# Minibinder variants against Myxococcia dihydrofolate reductase

The binder covered a patch of Myxococcia dihydrofolate reductase made up of a helical stretch and neighboring loops, where leucine, proline and alanine side chains lay among lysines and arginines. The starting design, a 68-residue minibinder, met this surface mainly with its second helix and the segment running from the end of helix 3 into helix 4.

Target sequence: MSFDVVVAADLEWGIGKANGLPWPKLPGDLAHFKRVTSAAAEGKRNAIIMGRKTWESTEVRGRPLPKRLNVVITRGTLSVPDGVLVAGSIDAALARVGEVADIDTTFIVGGAQIFTDAFAHTQLRYVYLTRVQGRFGCDTRIPDLDNEADLTAVAWSGACEGEDNGVRYRIDRLAR

Starting binder: QDDSEAEIEKYLSEEFKLFARYALSAENDELFFETLRKLLRAGALDAEELRIVVQVRRDPSLRPLFED

Here is the predicted structure of the unmutated complex.
Amino acid sequence: MSFDVVVAADLEWGIGKANGLPWPKLPGDLAHFKRVTSAAAEGKRNAIIMGRKTWESTEVRGRPLPKRLNVVITRGTLSVPDGVLVAGSIDAALARVGEVADIDTTFIVGGAQIFTDAFAHTQLRYVYLTRVQGRFGCDTRIPDLDNEADLTAVAWSGACEGEDNGVRYRIDRLAR
Amino acid sequence: QDDSEAEIEKYLSEEFKLFARYALSAENDELFFETLRKLLRAGALDAEELRIVVQVRRDPSLRPLFED
Repeated sequence: MSFDVVVAADLEWGIGKANGLPWPKLPGDLAHFKRVTSAAAEGKRNAIIMGRKTWESTEVRGRPLPKRLNVVITRGTLSVPDGVLVAGSIDAALARVGEVADIDTTFIVGGAQIFTDAFAHTQLRYVYLTRVQGRFGCDTRIPDLDNEADLTAVAWSGACEGEDNGVRYRIDRLAR
Repeated sequence: QDDSEAEIEKYLSEEFKLFARYALSAENDELFFETLRKLLRAGALDAEELRIVVQVRRDPSLRPLFED
């Protein structure tokens, strides 16, 4: 089954610092994330796959994102709320999602190692990329999607630019 | 009441709390509903979440659920 990625990265392809996002809150980017990951066909819901560090981050805090099937990737043991799934890898997570009847679209939403694996994955379809127009001293990063991946921007009605809390960003959709 | 809190907790996420607090900070009802309409149009809240935020505006005892 195919999957999409939703990611925000700064000018140095940084995505995180300590246990969270390195830039101030960007409400417009969060609205984009919620809109894209929640938009499903009538009677269906989407799935969201994330690594354990993202699940435990200040952005999630071990609370499942409502109305979406949450899947946490970890090789260890993890106690999760009812309705949350645990898997050992991207492939295992995709298999678990494929057994659920009402799933429309599957998204991978972090963190850095999970993204790196996802960008090399043959089943990757779209990357929803928020380009945060700054350098935030991140301690975690992803590959340079402009030079090290076979991805180019594709036409998409949701493409936009924004600015929140003094930080500019641009949102595009990429594909192979 | 306890039933209301339990129902609301099904929706509590960091993303919902952010948008709910944004609307709940409005100084008056006119600004509050204007903010809700903007958030709904942007996809930041859906219709169910919007109804929850209205419920919380009307019942201040529910506000602590949206604070860290």

All structures and effects on binding came from computation, not from experiment. Each candidate was built on the current lead and compared with it, beginning with the starting design.

## L12V and L18I

The binder bearing L12V and L18I was predicted to stick to the target about as well as the starting design. Loop residue 12 only grazed target R63 as either leucine or valine, and I18 on helix 2 rested against target K25 and L30 as leucine had. These conservative mutations were not kept.

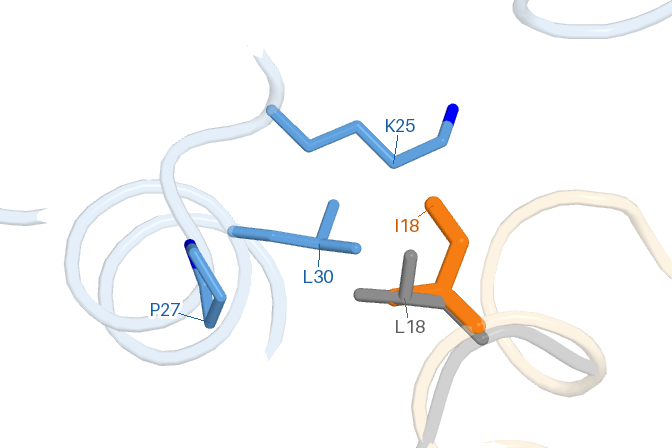
L18I beside target K25, P27 and L30, with the old side chain in gray, the new one in orange and target residues in blue. The close-ups each come from a single predicted structure, whose polar contacts are dashed; the text goes by what most predictions agree on, which may be fewer bonds.

## L18F

With L18F, predicted affinity improved greatly over the current lead. Phenylalanine kept the contacts with target K25 and L30 and also reached P27, suggesting that the broad ring covered this largely nonpolar patch better than leucine or isoleucine. Elsewhere, binder S13, Y22 and A44 gained contacts with target L65, P27 and A31, respectively. This candidate became the lead.

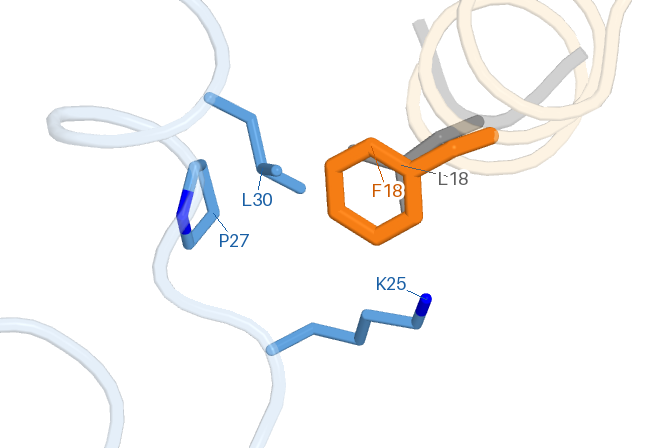
L18F with target K25, P27 and L30.

## Y11L

When Y11L was introduced into the current lead, modelled binding improved. This helix 1 position only brushed target P66 and K67 before and after, and binder S13 lost its contact with target L65. The contacts did not explain the gain. Y11L was carried forward alongside L18F.

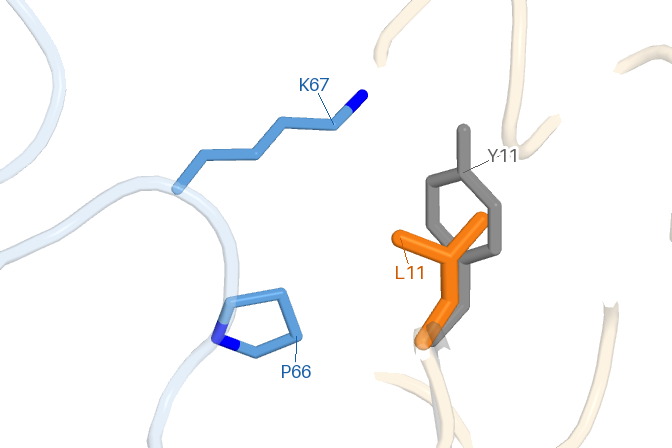
Y11L with target P66 and K67.

## A42S and G43D

Placed together in the current lead, A42S and G43D seemed unfavorable to predicted binding. Residue 42 on helix 3 kept its backbone hydrogen bond to target R35. In the adjoining loop, where glycine had made little contact, D43 leaned on R35 and formed a salt bridge with it, but binder A44 lost its packing against target A31. The new charge pair may not have repaid a disturbed loop, although neither mutation was tested alone. Both were dropped.

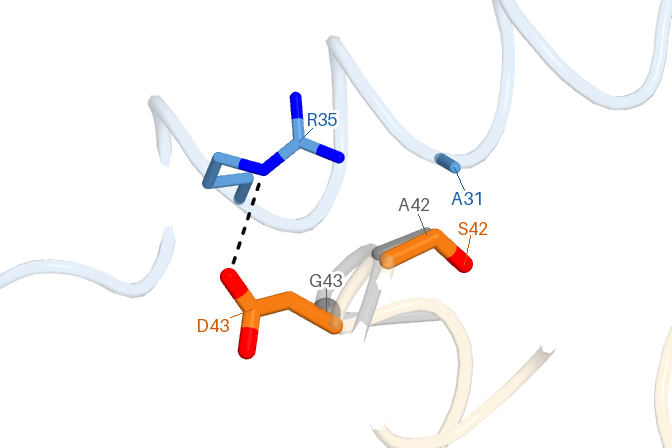
G43D and A42S with target A31 and R35.

## L11E and F18D

L11E and F18D in the binder were expected to lower affinity sharply. E11 had no lasting target contact, and binder E48 lost its salt bridge to target K67. D18 still touched target K25 and L30 and paired its charge with K25, but it gave up P27 and sat near the like-charged target E59. Trading a ring for a carboxylate on a nonpolar patch was a plausible cause, though its share could not be separated from that of L11E. The lead stayed unchanged.

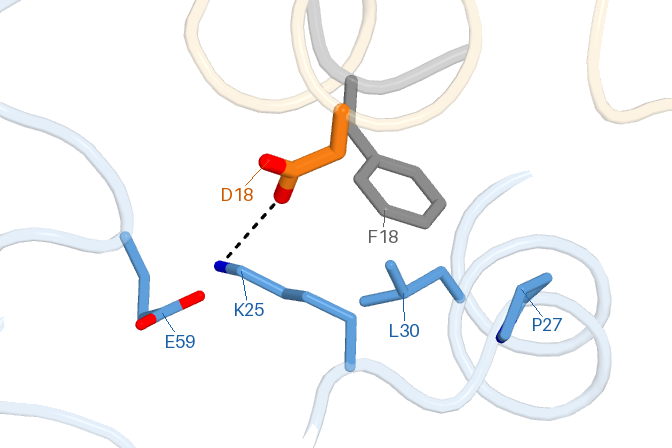
F18D with target K25, P27, L30 and E59.

## A42R

The binder bearing A42R was predicted to hold the target less well than the current lead. The hydrogen bond from its backbone to target R35 persisted, so the contacts offered no clear explanation. A long, positive side chain may simply have been a poor neighbor for that arginine. Alanine was retained.

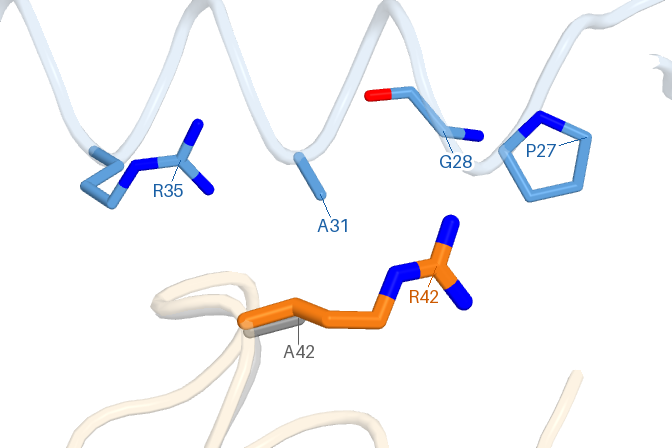
A42R with target P27, G28, A31 and R35.

## L50V

For L50V, computed affinity remained about level with the current lead. Neither leucine nor valine at this helix 4 position engaged the target consistently, which fitted the neutral result. The mutation was not adopted.

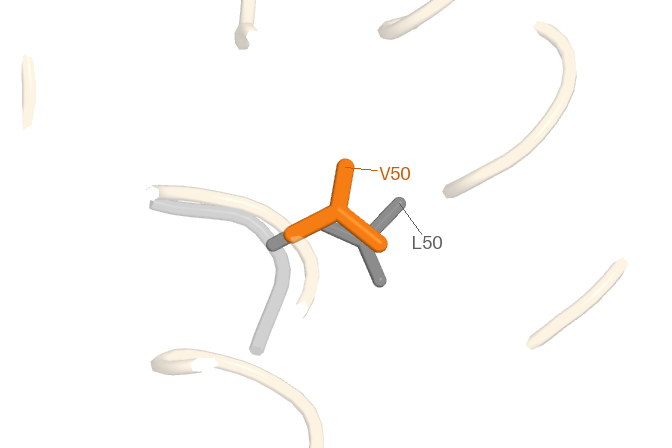
L50V, with no target residue near enough to be drawn.

## F19S

When F19S entered the current lead, predicted binding was greatly weakened. F19 on helix 2 had lain against target L30 and A31, whereas serine scarcely reached L30. The small, polar side chain probably left uncovered a hydrophobic surface next to the one occupied by binder F18. Phenylalanine stayed.

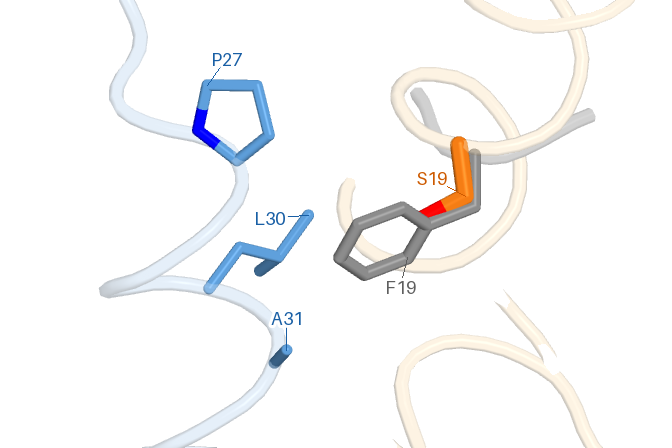
F19S with target P27, L30 and A31.

## E49I

In the model, E49I appeared strongly unfavorable to binding. E49 on helix 4 had formed a salt bridge with target K34, which isoleucine could not supply. The candidate could not be placed reliably on the target, so the missing charge pair was only a likely cause. It was set aside.

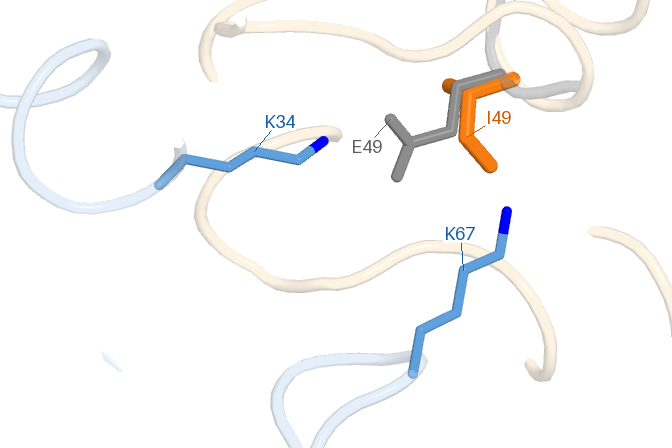
E49I laid onto the earlier design's pose, with target K34 and K67.

## A44W

A44W was expected to reduce affinity by a wide margin. The binder's loop alanine had nestled against target A31 while making a backbone hydrogen bond to target K34. No dependable bound arrangement emerged with tryptophan, plausibly because there was no room for its rings where the chains ran so close. The mutation was discarded.

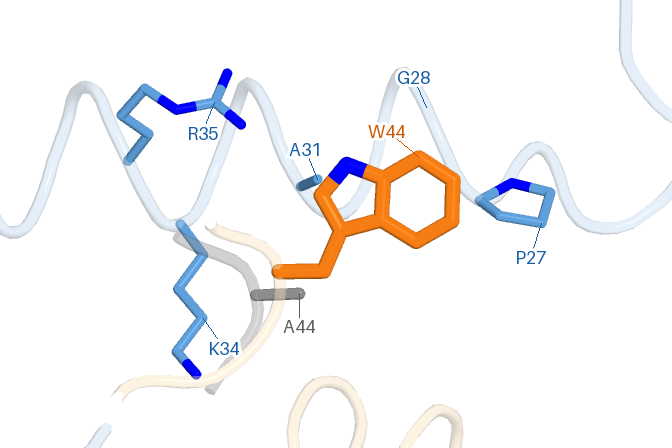
A44W with target P27, G28, A31, K34 and R35.

## D3F and Y22M

The binder carrying D3F and Y22M was predicted to stick better than the current lead. Residue 3, in the N-terminal loop, had no persistent target contact in either form. On helix 2, M22 sat against target P27 as tyrosine had. Flexible methionine may have fitted the proline more comfortably, but the contacts were unchanged and neither mutation could be credited alone. Both joined L18F and Y11L in the lead.

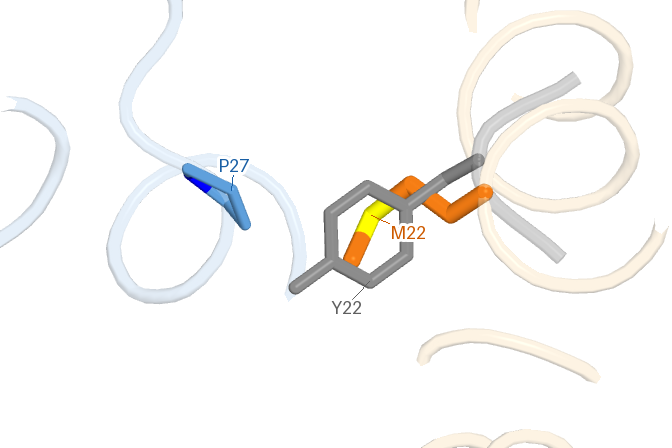
Y22M with target P27.

## E49R

With E49R, computed affinity fell far below that of the current lead. The mutation replaced the acidic partner of target K34 with a positive side chain, and the binder's position on the target became uncertain. Loss of the salt bridge, perhaps compounded by repulsion from this basic surface, was a reasonable explanation. The candidate went no further.

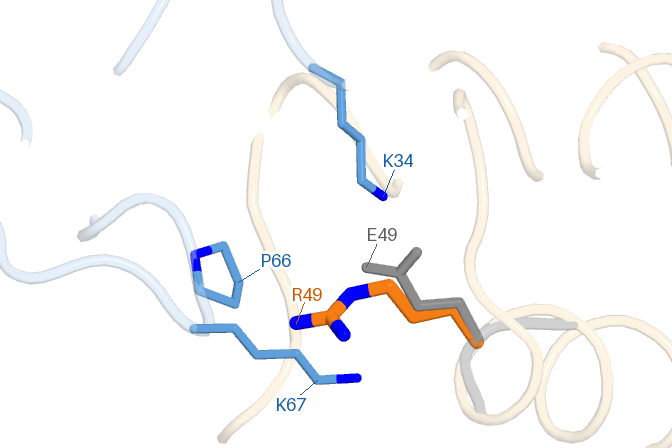
E49R laid onto the earlier design's pose, with target K34, P66 and K67.

## G43W

When G43W was added to the current lead, modelled binding weakened. Glycine had only skimmed target K34 and R35, while tryptophan packed against target R35 and A39. However, binder A44 lost its contact with target A31, just as in the candidate containing G43D. This recurrence suggested that a side chain at position 43 unsettled the loop even while making contacts of its own. Glycine was kept.

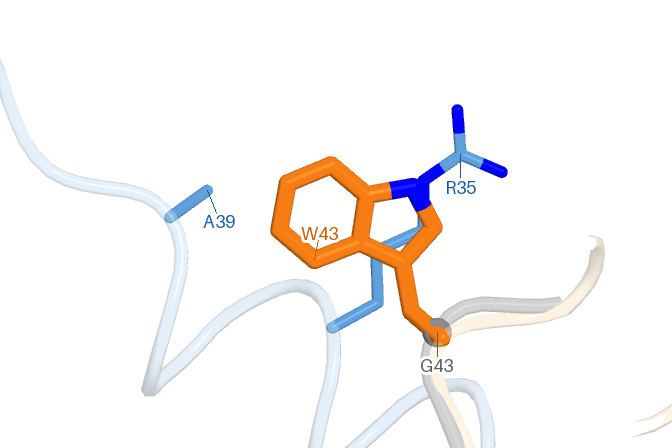
G43W with target R35 and A39.

## L11N

Placed in the current lead, L11N seemed inconsequential for predicted binding. Asparagine made the same glancing contacts with target P66 and K67 as leucine. Since a polar residue served about equally well, the earlier gain from Y11L probably did not depend on leucine's hydrophobicity. The lead retained L11.

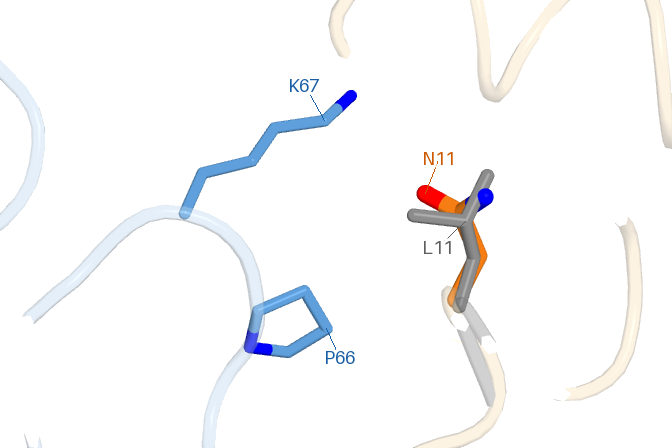
L11N with target P66 and K67.

## A44L

A44L in the binder was expected to lower affinity greatly. Leucine pressed against target A31 and K34, but the backbone hydrogen bond to K34 disappeared. Elsewhere, binder E15 gained a salt bridge to target K34, binder D46 gained packing against target K67, and binder E14 lost contact with target V60. Together with A44W, this suggested that bulk at position 44 prevented the loop from seating closely. Alanine remained.

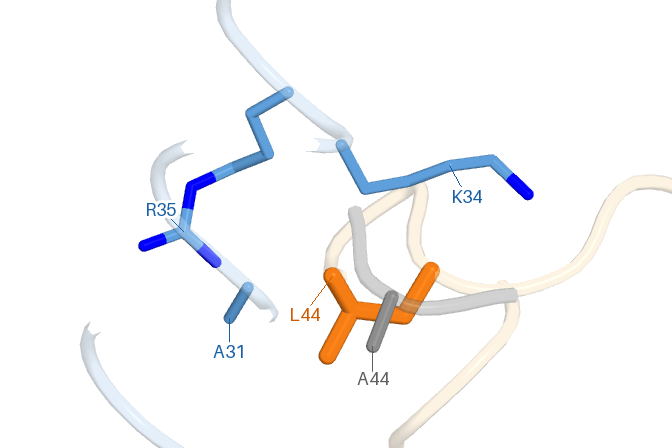
A44L with target A31, K34 and R35.

## E49D

The binder bearing E49D was predicted to stick far less well than the current lead. Aspartate still formed the salt bridge with target K34. Meanwhile, binder E9 and K10 came against target P64 and P66, respectively, with K10 close to the similarly charged target K67. The shorter acid may have held its partner only by shifting the binder, though the contacts did not fully account for so large a loss. The mutation was not kept.

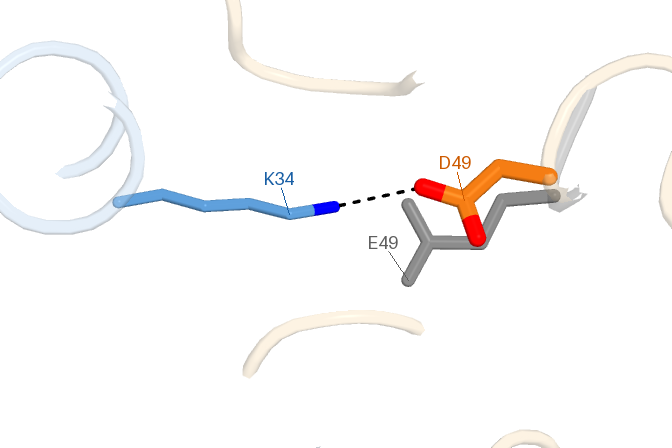
E49D with target K34.

## Final design: D3F, Y11L, L18F and Y22M

The best design overall carried D3F, Y11L, L18F and Y22M. Its predicted binding was far better than that of the start, and its interface was modelled with confidence.

Final binder: QDFSEAEIEKLLSEEFKFFARMALSAENDELFFETLRKLLRAGALDAEELRIVVQVRRDPSLRPLFED

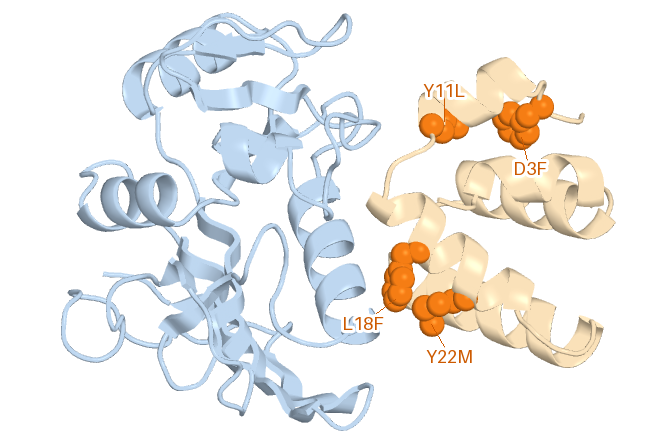
The final complex, with the target in pale blue, the binder in pale orange and side chains that differ from the start as orange spheres.

## What the predictions favored

On binder helix 2, the predictions favored large hydrophobic rings at positions 18 and 19, where phenylalanines together covered target K25, P27, L30 and A31. Binder M22 also lay against target P27, though it was tested only with D3F.

Acidic binder residues met the surrounding positive charges. E14 paired with target R61, E15 with target R68, and D46 and E48 with target K67, but none of these was varied. Opposite target K34, position 49 favored glutamate specifically, as hydrophobic, positive and shorter acidic replacements all fared far worse.

Binder A42, G43 and A44 did best left small, with backbone hydrogen bonds to target R35 and K34. Position 11 favored leucine or asparagine over tyrosine, and positions 12 and 50 tolerated valine. Overall, the predictions favored avoiding small polar residues over the hydrophobic patch, substitutes for E49, and added bulk at positions 42 to 44, even where that bulk made new contacts.